Changing a minibinder against FliN, step by step

The target is the flagellar motor switch protein FliN.

Target sequence: MGDERNLDLLLNVALGVRAELGRCTLRVSEVLELGRGSVVTLDRLAGDPIDVLVNDRLVARGEIVAVDDRFGVRITDVVARKAVRPGPAP

Starting binder sequence: SPSSFPVRVGDLRFRGPAEALAPLDDDDLDGTFDVVLYFDAREQAYFLRFTRAGQTVDVPVELQ

This is the structural model for those sequences.
């Protein structure tokens, strides 16, 4: 008695997923002063979508969310790739 | 108005060998690092990635 969608379970594998929240450029002198409590200002606006990468390739955009006592990423947009035309659909 | 959200750096910890952010070449102290903040889903942690002259160092961080 299974679900008719036989691919529902394939996405639970451990993937090398990274979510890039933003970037900046720091001088060497600034990096040497980083420590506990330092604040780094990034180039993204609060509320901007973040980039989601798999194996260093951009695949989606999303939002940081709270997941239990850690952070996670909710996917809000998938980056389109050139589609390979699938076989005829029913 | 600006432009970005602040990220508080909690404990800076270097990943891997002690050469991470090792003493810089003295003739390049005016140089810059490209810095990227990312969340790694496998590690369940945030990192700052510092890149300079083809070398890359990832340092785990905590968001406040």
């Amino acid at each position: 008695m299974g679900d008719e969608r036989n691919l529902d379970l394939l996405l639970n594998v451990a993937l090398g997923v990274r979510a890039e929240l933003g970037r900046c450029t720091l001088r060497v002198s600034e990096v040497l002063e980083l420590g506990r409590g330092s604040v780094v200002t990034l180039d993204r606006l609060a509320g901007d979508p973040i980039d989601v990468l798999v194996n260093d390739r951009l695949v989606a955009r999303g939002e940081i969310v709270a997941v239990d006592d850690r952070f996670g990423v909710r996917i809000t947009d998938v980056v389109a790739r050139k589609a390979v035309r699938p076989g005829p659909a029913p | 108005s600006p432009s970005s959200f602040p990220v508080r750096v909690g404990d800076l910890r270097f990943r891997g060998p002690a050469e991470a952010l090792a003493p810089l070449d003295d003739d390049d102290l005016d140089g810059t690092f490209d810095v990227v903040l990312y969340f790694d889903a496998r590690e369940q942690a945030y990192f700052l990635r510092f890149t300079r002259a083809g070398q890359t160092v990832d340092v785990p961080v905590e968001l406040q």

All structures and outcomes described here are predictions from a model, and none has been tested by experiment.

1. The binder change P6→S improves predicted binding over the starting design. In the binder's first strand, proline only grazes target V39 and V40, whereas serine rests against V39. The pose shifts: binder F5, V7 and V9 give up backbone hydrogen bonds, and binder R8 forms new ones with target V40 and L42. Proline lacks a backbone NH and suits strands poorly, so removing it may let this strand pair differently. This design becomes the running best.

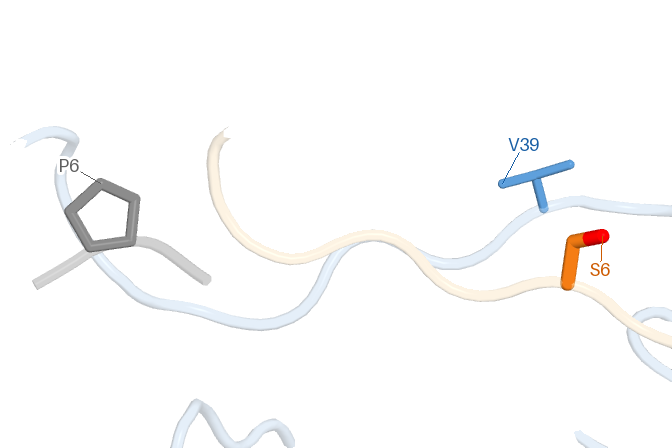
P6→S near target V39, with the old binder laid onto the new pose; close-ups show old side chains in gray, new ones in orange and target residues in blue. The close-ups each come from a single predicted structure, whose polar contacts are dashed; the discussion ignores those that don't recur across predictions.

2. With F33→Y, the design ranks about the same as the running best. Either residue, in the binder's third strand, makes a backbone hydrogen bond with target L26 and lies against target V28 and V31. The added hydroxyl appears to offer little to this nonpolar patch, and F33 stays.

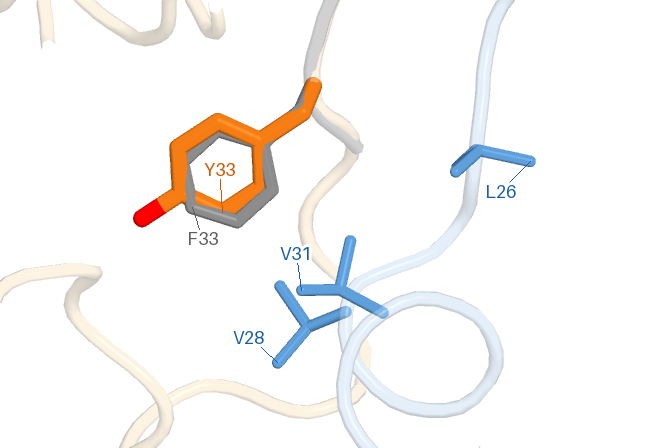
F33→Y beside target L26, V28 and V31.

3. S6→L + Y46→I leaves predicted binding essentially unchanged. Binder L6 still touches target V39 and adds backbone hydrogen bonds with target S38 and V40. In the binder's fourth strand, the shorter I46 loses the tyrosine's contact with target L21. Gain and loss may cancel, or both may be minor. Neither change is kept.

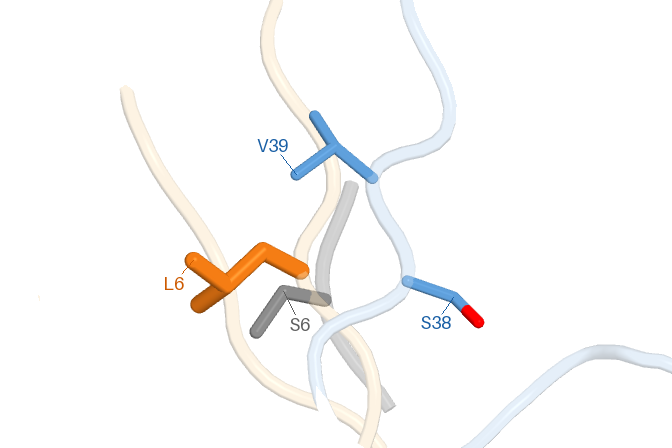
S6→L beside target S38 and V39.

4. After R13→Y + V36→T + Y38→M, computed binding stays about level. Binder position 13, in the second strand, has no lasting contact with the target either way. In the third strand, T36 keeps the valine's contact with target E20 but loses R23, while M38 lies against target R18 and E20 as tyrosine did. These charged neighbours seem to accept varied partners, and the running best stands.

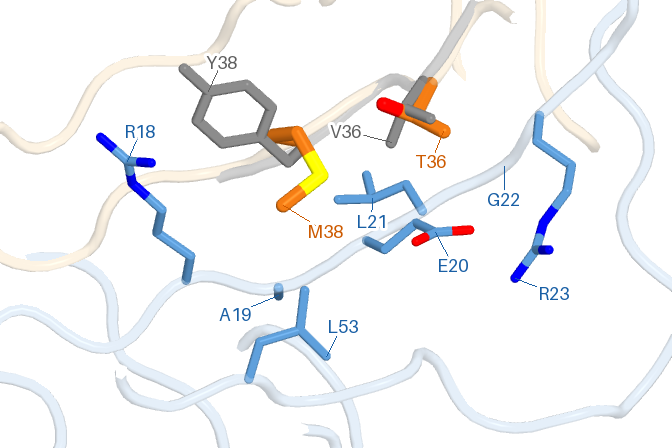
Y38→M and V36→T near target R18, E20 and R23.

5. F14→W makes the design about as likely to bind as before, by the model. In the second strand, phenylalanine only brushes target L21, and the larger tryptophan settles against it. Closer nonpolar contact does not guarantee a better design, and the change is not kept.

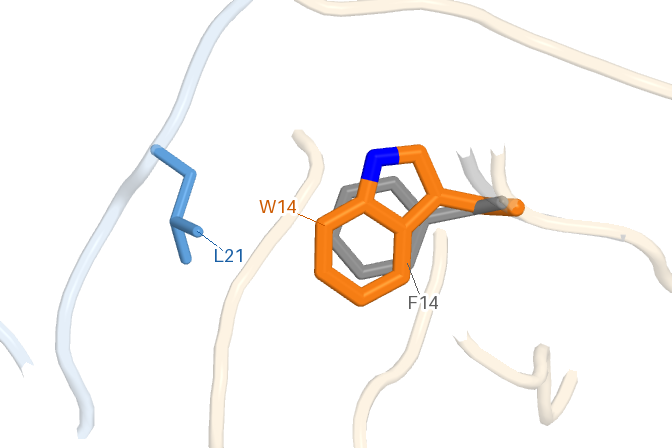
F14→W beside target L21.

6. The change F33→W has no clear effect on the ranking. The backbone hydrogen bond to target L26 survives, but tryptophan loses the phenylalanine's packing against target V28 and V31. A new hydrogen bond from binder D34 to target T25 may compensate. The running best retains F33.

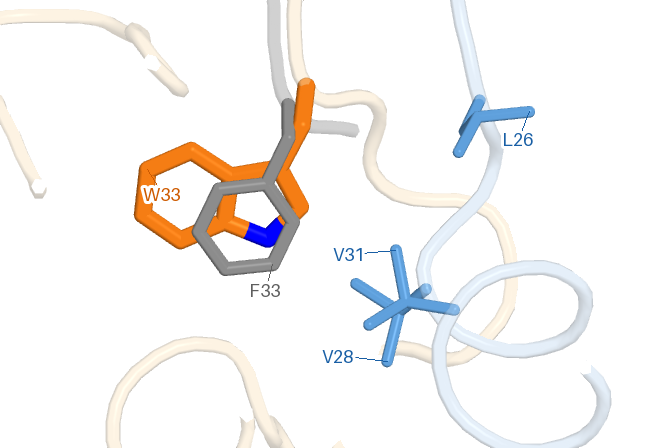
F33→W with target L26, V28 and V31.

7. With L12→M + V36→W + R42→Y, predicted binding is about unchanged. In the second strand, M12 reaches target L21, which leucine hardly met, and binder W36 keeps the valine's contacts with target E20 and R23. At loop position 42, arginine's hydrogen bonds to the backbone of target A14 and L15 give way to a glancing contact with target R70. Added packing may offset the lost polar bonds. Nothing is carried forward.

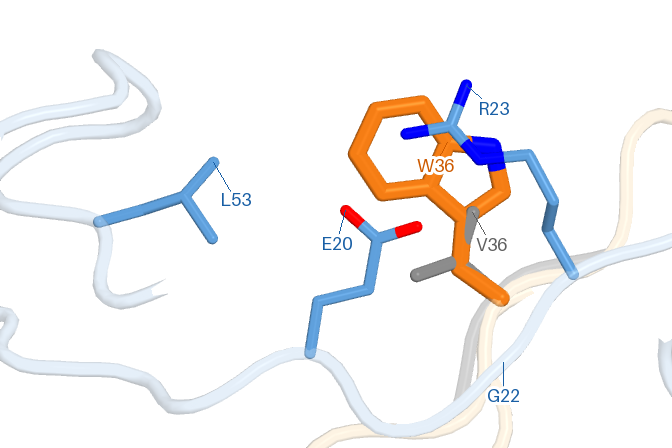
V36→W near target E20, G22 and R23.

8. V35→L + L37→A makes computed binding go up. Both third-strand positions keep their backbone hydrogen bonds, 35 with target C24 and 37 with target L21 and G22. The longer L35 still touches target C24 and L26 and now reaches L42, while A37 gives up the old leucine's packing against target L21 and L42. Moving bulk along the strand may fit this nonpolar surface better, though neither change is tested alone. Both enter the running best.

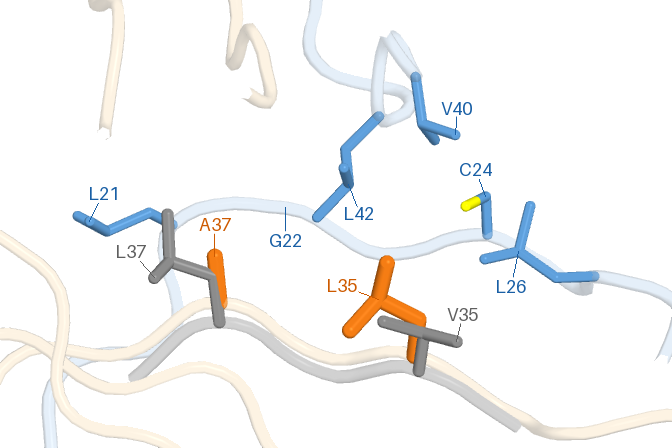
V35→L and L37→A among target L21, C24, L26 and L42.

9. With V9→Y, the design ranks worse. Valine in the first strand sits against target L21, L42 and R44. Tyrosine keeps these neighbours, adds target G22 and hydrogen-bonds to the backbone of target L21. Elsewhere, however, binder V7, F14 and Q44 lose contact with target V40, L21 and R70, respectively. The large ring probably disturbs the surrounding fit, so V9 stays.

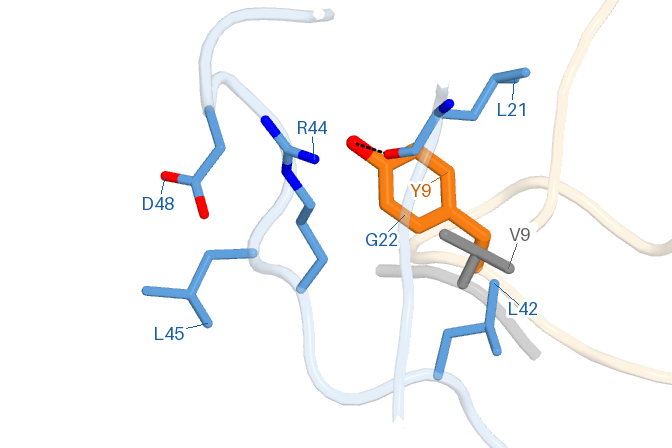
V9→Y among target L21, G22, L42 and R44.

10. V36→W + F39→Y reduces predicted binding. The contacts do not explain why: binder position 36 still touches target E20 and R23, and position 39, also in the third strand, still bonds to the backbone of target A19 and meets target F71. Since W36 is tolerated in step 7, a hydroxyl in nonpolar surroundings at 39 is the likelier cause, though this is unproven. Both changes are dropped.

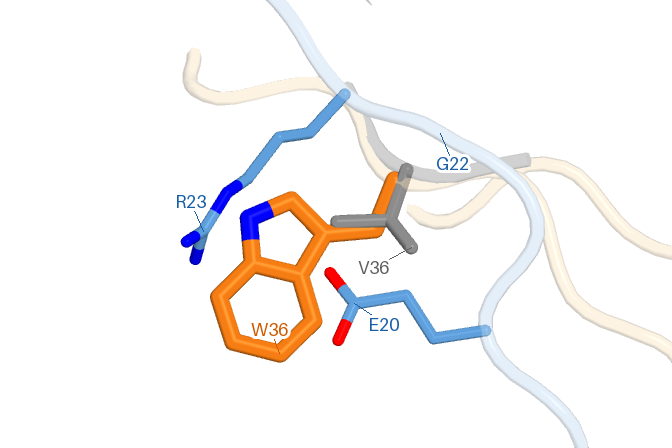
V36→W beside target E20, G22 and R23.

11. The design with V9→I + L21→Y + F33→V is less likely to bind, by the model. Binder I9 and V33 keep the partners of the residues they replace. In the binder's helix, L21 rests against target L34, whereas Y21 only skims target V31 and L32. Binder V7 also loses target L34 and V40. Poorer packing in this region is a plausible cause, but no single change can be blamed, and none is kept.

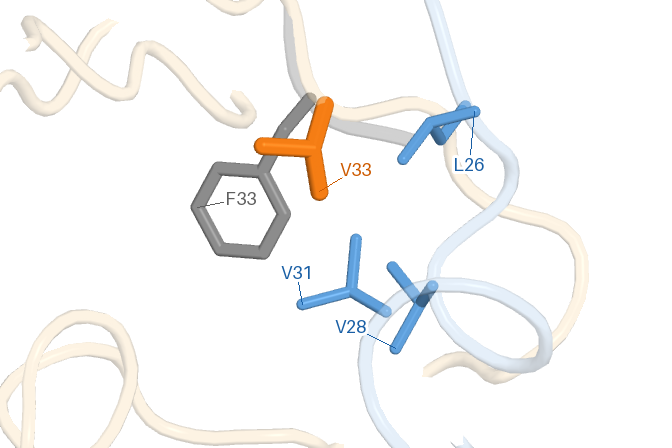
F33→V beside target L26, V28 and V31.

12. Computed binding goes down with V7→W + R8→G. In the first strand, W7 keeps target V40 and L42 but trades L34 for C24, and binder L35 loses target L42. Glycine preserves the backbone hydrogen bonds of position 8, but cannot cover target V39 and T41 as arginine did. Crowding by tryptophan and the flexibility of glycine could each contribute. The running best stands.

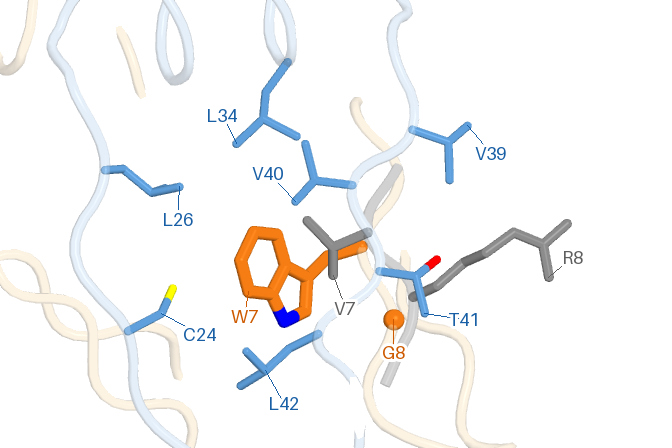
V7→W and R8→G near target C24, L34 and V39 through L42.

13. S3→K leaves the ranking about where it was. Neither serine nor lysine makes a sustained contact with the target from this loop near the binder's N terminus. The new charge apparently has no partner, and the change is not kept.

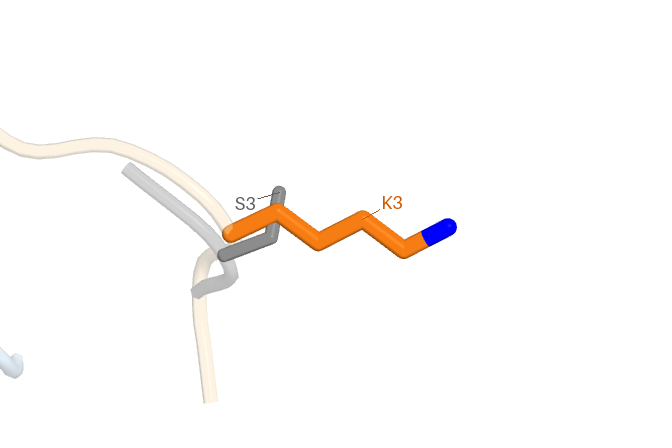
S3→K, with no target residue near enough to be drawn.

14. With A41→V + Q44→N + Y46→F, the design ranks better. Loop residue V41 keeps alanine's backbone bond and packing with target V17. In the fourth strand, N44 touches target R70 and bonds to the backbone of target F71, as glutamine did. Binder F46 keeps target L21 and adds F71, while binder F39 gains target V73. A more complete nonpolar cluster may explain the gain, but the credit belongs to the set, which joins the running best.

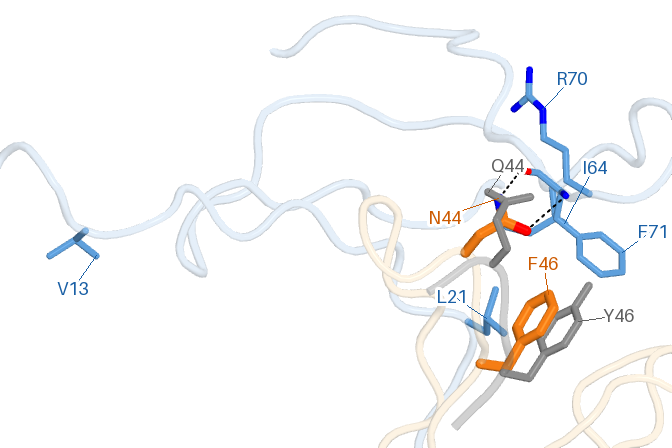
Y46→F and Q44→N near target L21, I64, R70 and F71.

15. D30→L + Y38→I leaves computed binding roughly steady. Binder loop position 30 only brushes target R27 with either side chain, and I38 lies against target R18 as tyrosine did. Together with step 4, this suggests that position 38 does not need an aromatic ring. Neither change is carried forward.

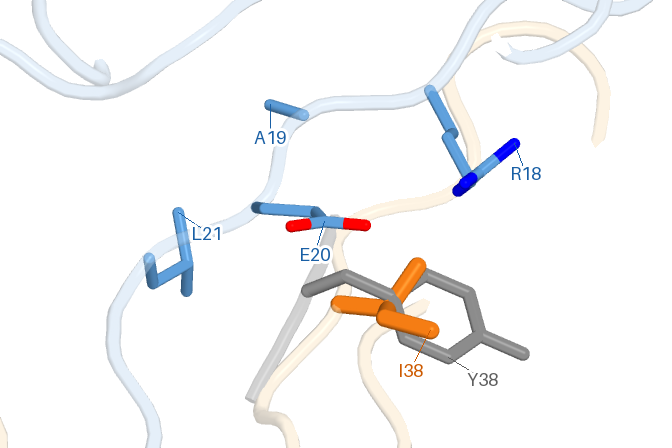
Y38→I beside target R18 through L21.

16. P2→F + V7→I + F46→Y sharply reduces predicted binding. In the binder's opening loop, P2 rests against target R36, whereas F2 merely grazes target G35. Binder I7 and Y46 keep their predecessors' partners, but binder F39 loses target I64 and V73. The restored hydroxyl may unsettle that cluster, although earlier running bests carry Y46, so the other changes may well contribute. All are discarded.

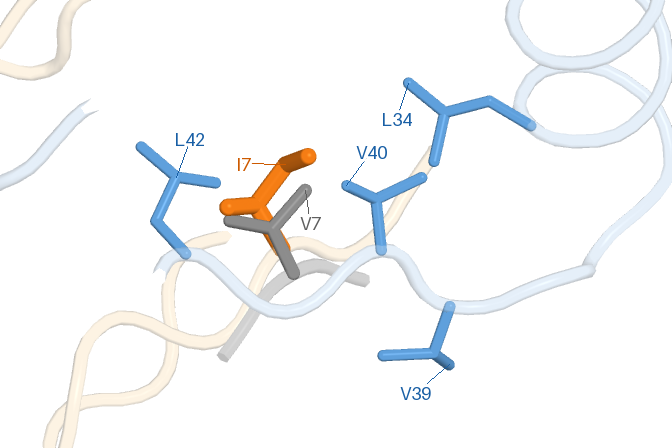
V7→I among target L34, V39, V40 and L42.

17. With G10→E + D28→Q + R52→I, the design ranks far worse. Binder loop positions 10 and 28 have only faint contacts before and after, and I52 in the fourth strand loses arginine's slight touch on target V28. Yet the pose shifts: binder F5 and V7 leave target L34, and F5 moves to target L21 and L42. The local contacts do not explain this, though glycine may permit a turn that larger residues resist. The running best stands.

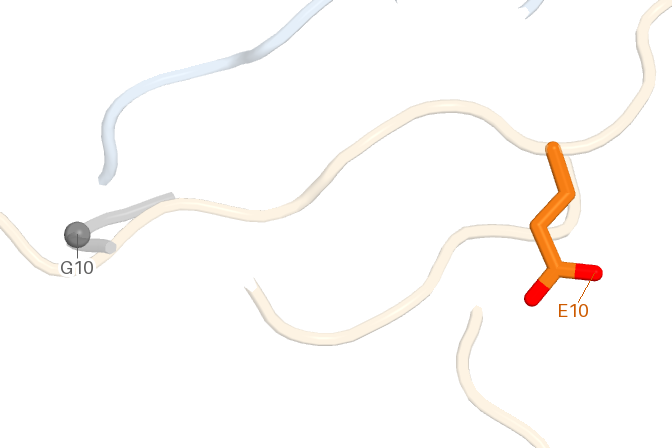
G10→E, with the old binder laid onto the new pose and no target residue near enough to be drawn.

18. G10→R + A37→D + F46→W makes the design far less likely to bind, by the model. Binder position 10 trades a faint contact with target R44 for a hydrogen bond from its backbone to target R36. Binder D37 keeps alanine's backbone bonds but presses a charge against target L21 and L42, which is probably costly. The larger W46 adds target A19 and I64 to L21 and F71. The pose shifts away from target L34 as in step 17, which also replaces G10, though neither step isolates that change. None is kept.

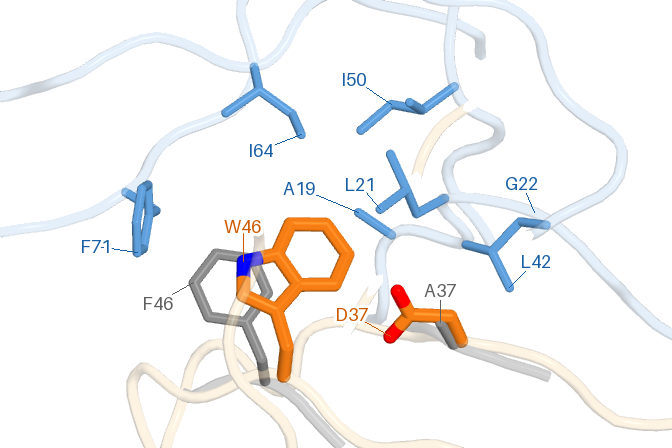
A37→D and F46→W among target A19, L21, L42, I64 and F71.

The best design overall comes from step 14 and carries P6→S + V35→L + L37→A + A41→V + Q44→N + Y46→F. It ranks far better than the start, and its interface is predicted with confidence.

Final binder sequence: SPSSFSVRVGDLRFRGPAEALAPLDDDDLDGTFDLVAYFDVRENAFFLRFTRAGQTVDVPVELQ

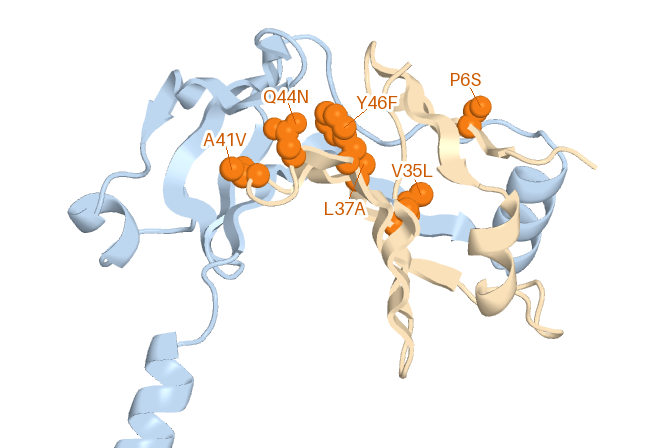
The final complex, with the target in pale blue, the binder in pale orange and side chains that differ from the start as orange spheres.

Against FliN, the predictions favor a binder that pairs its backbone with the target's strands: binder positions 33 to 41 run along target L26 to V17, and binder R8 pairs with target V40 and L42. Around this frame, they favor nonpolar side chains of fitted size. Valines suit binder positions 7 and 9, leucine at 21 meets target L34, and leucine at 35 works alongside alanine at 37. An aromatic ring suits binder position 33, near target V28. Phenylalanines at 39 and 46, accompanied by V41 and N44, cover the patch around target F71.

Binder positions 3, 13, 30 and 38 appear tolerant of the changes tried. The predictions disfavor proline at binder position 6 and tyrosine at 9. Less certainly, because these changes come in sets, they also disfavor a bulky ring at 7, glycine at 8, a charge at 37, a hydroxyl on the ring at 39, and the loss of P2 or G10.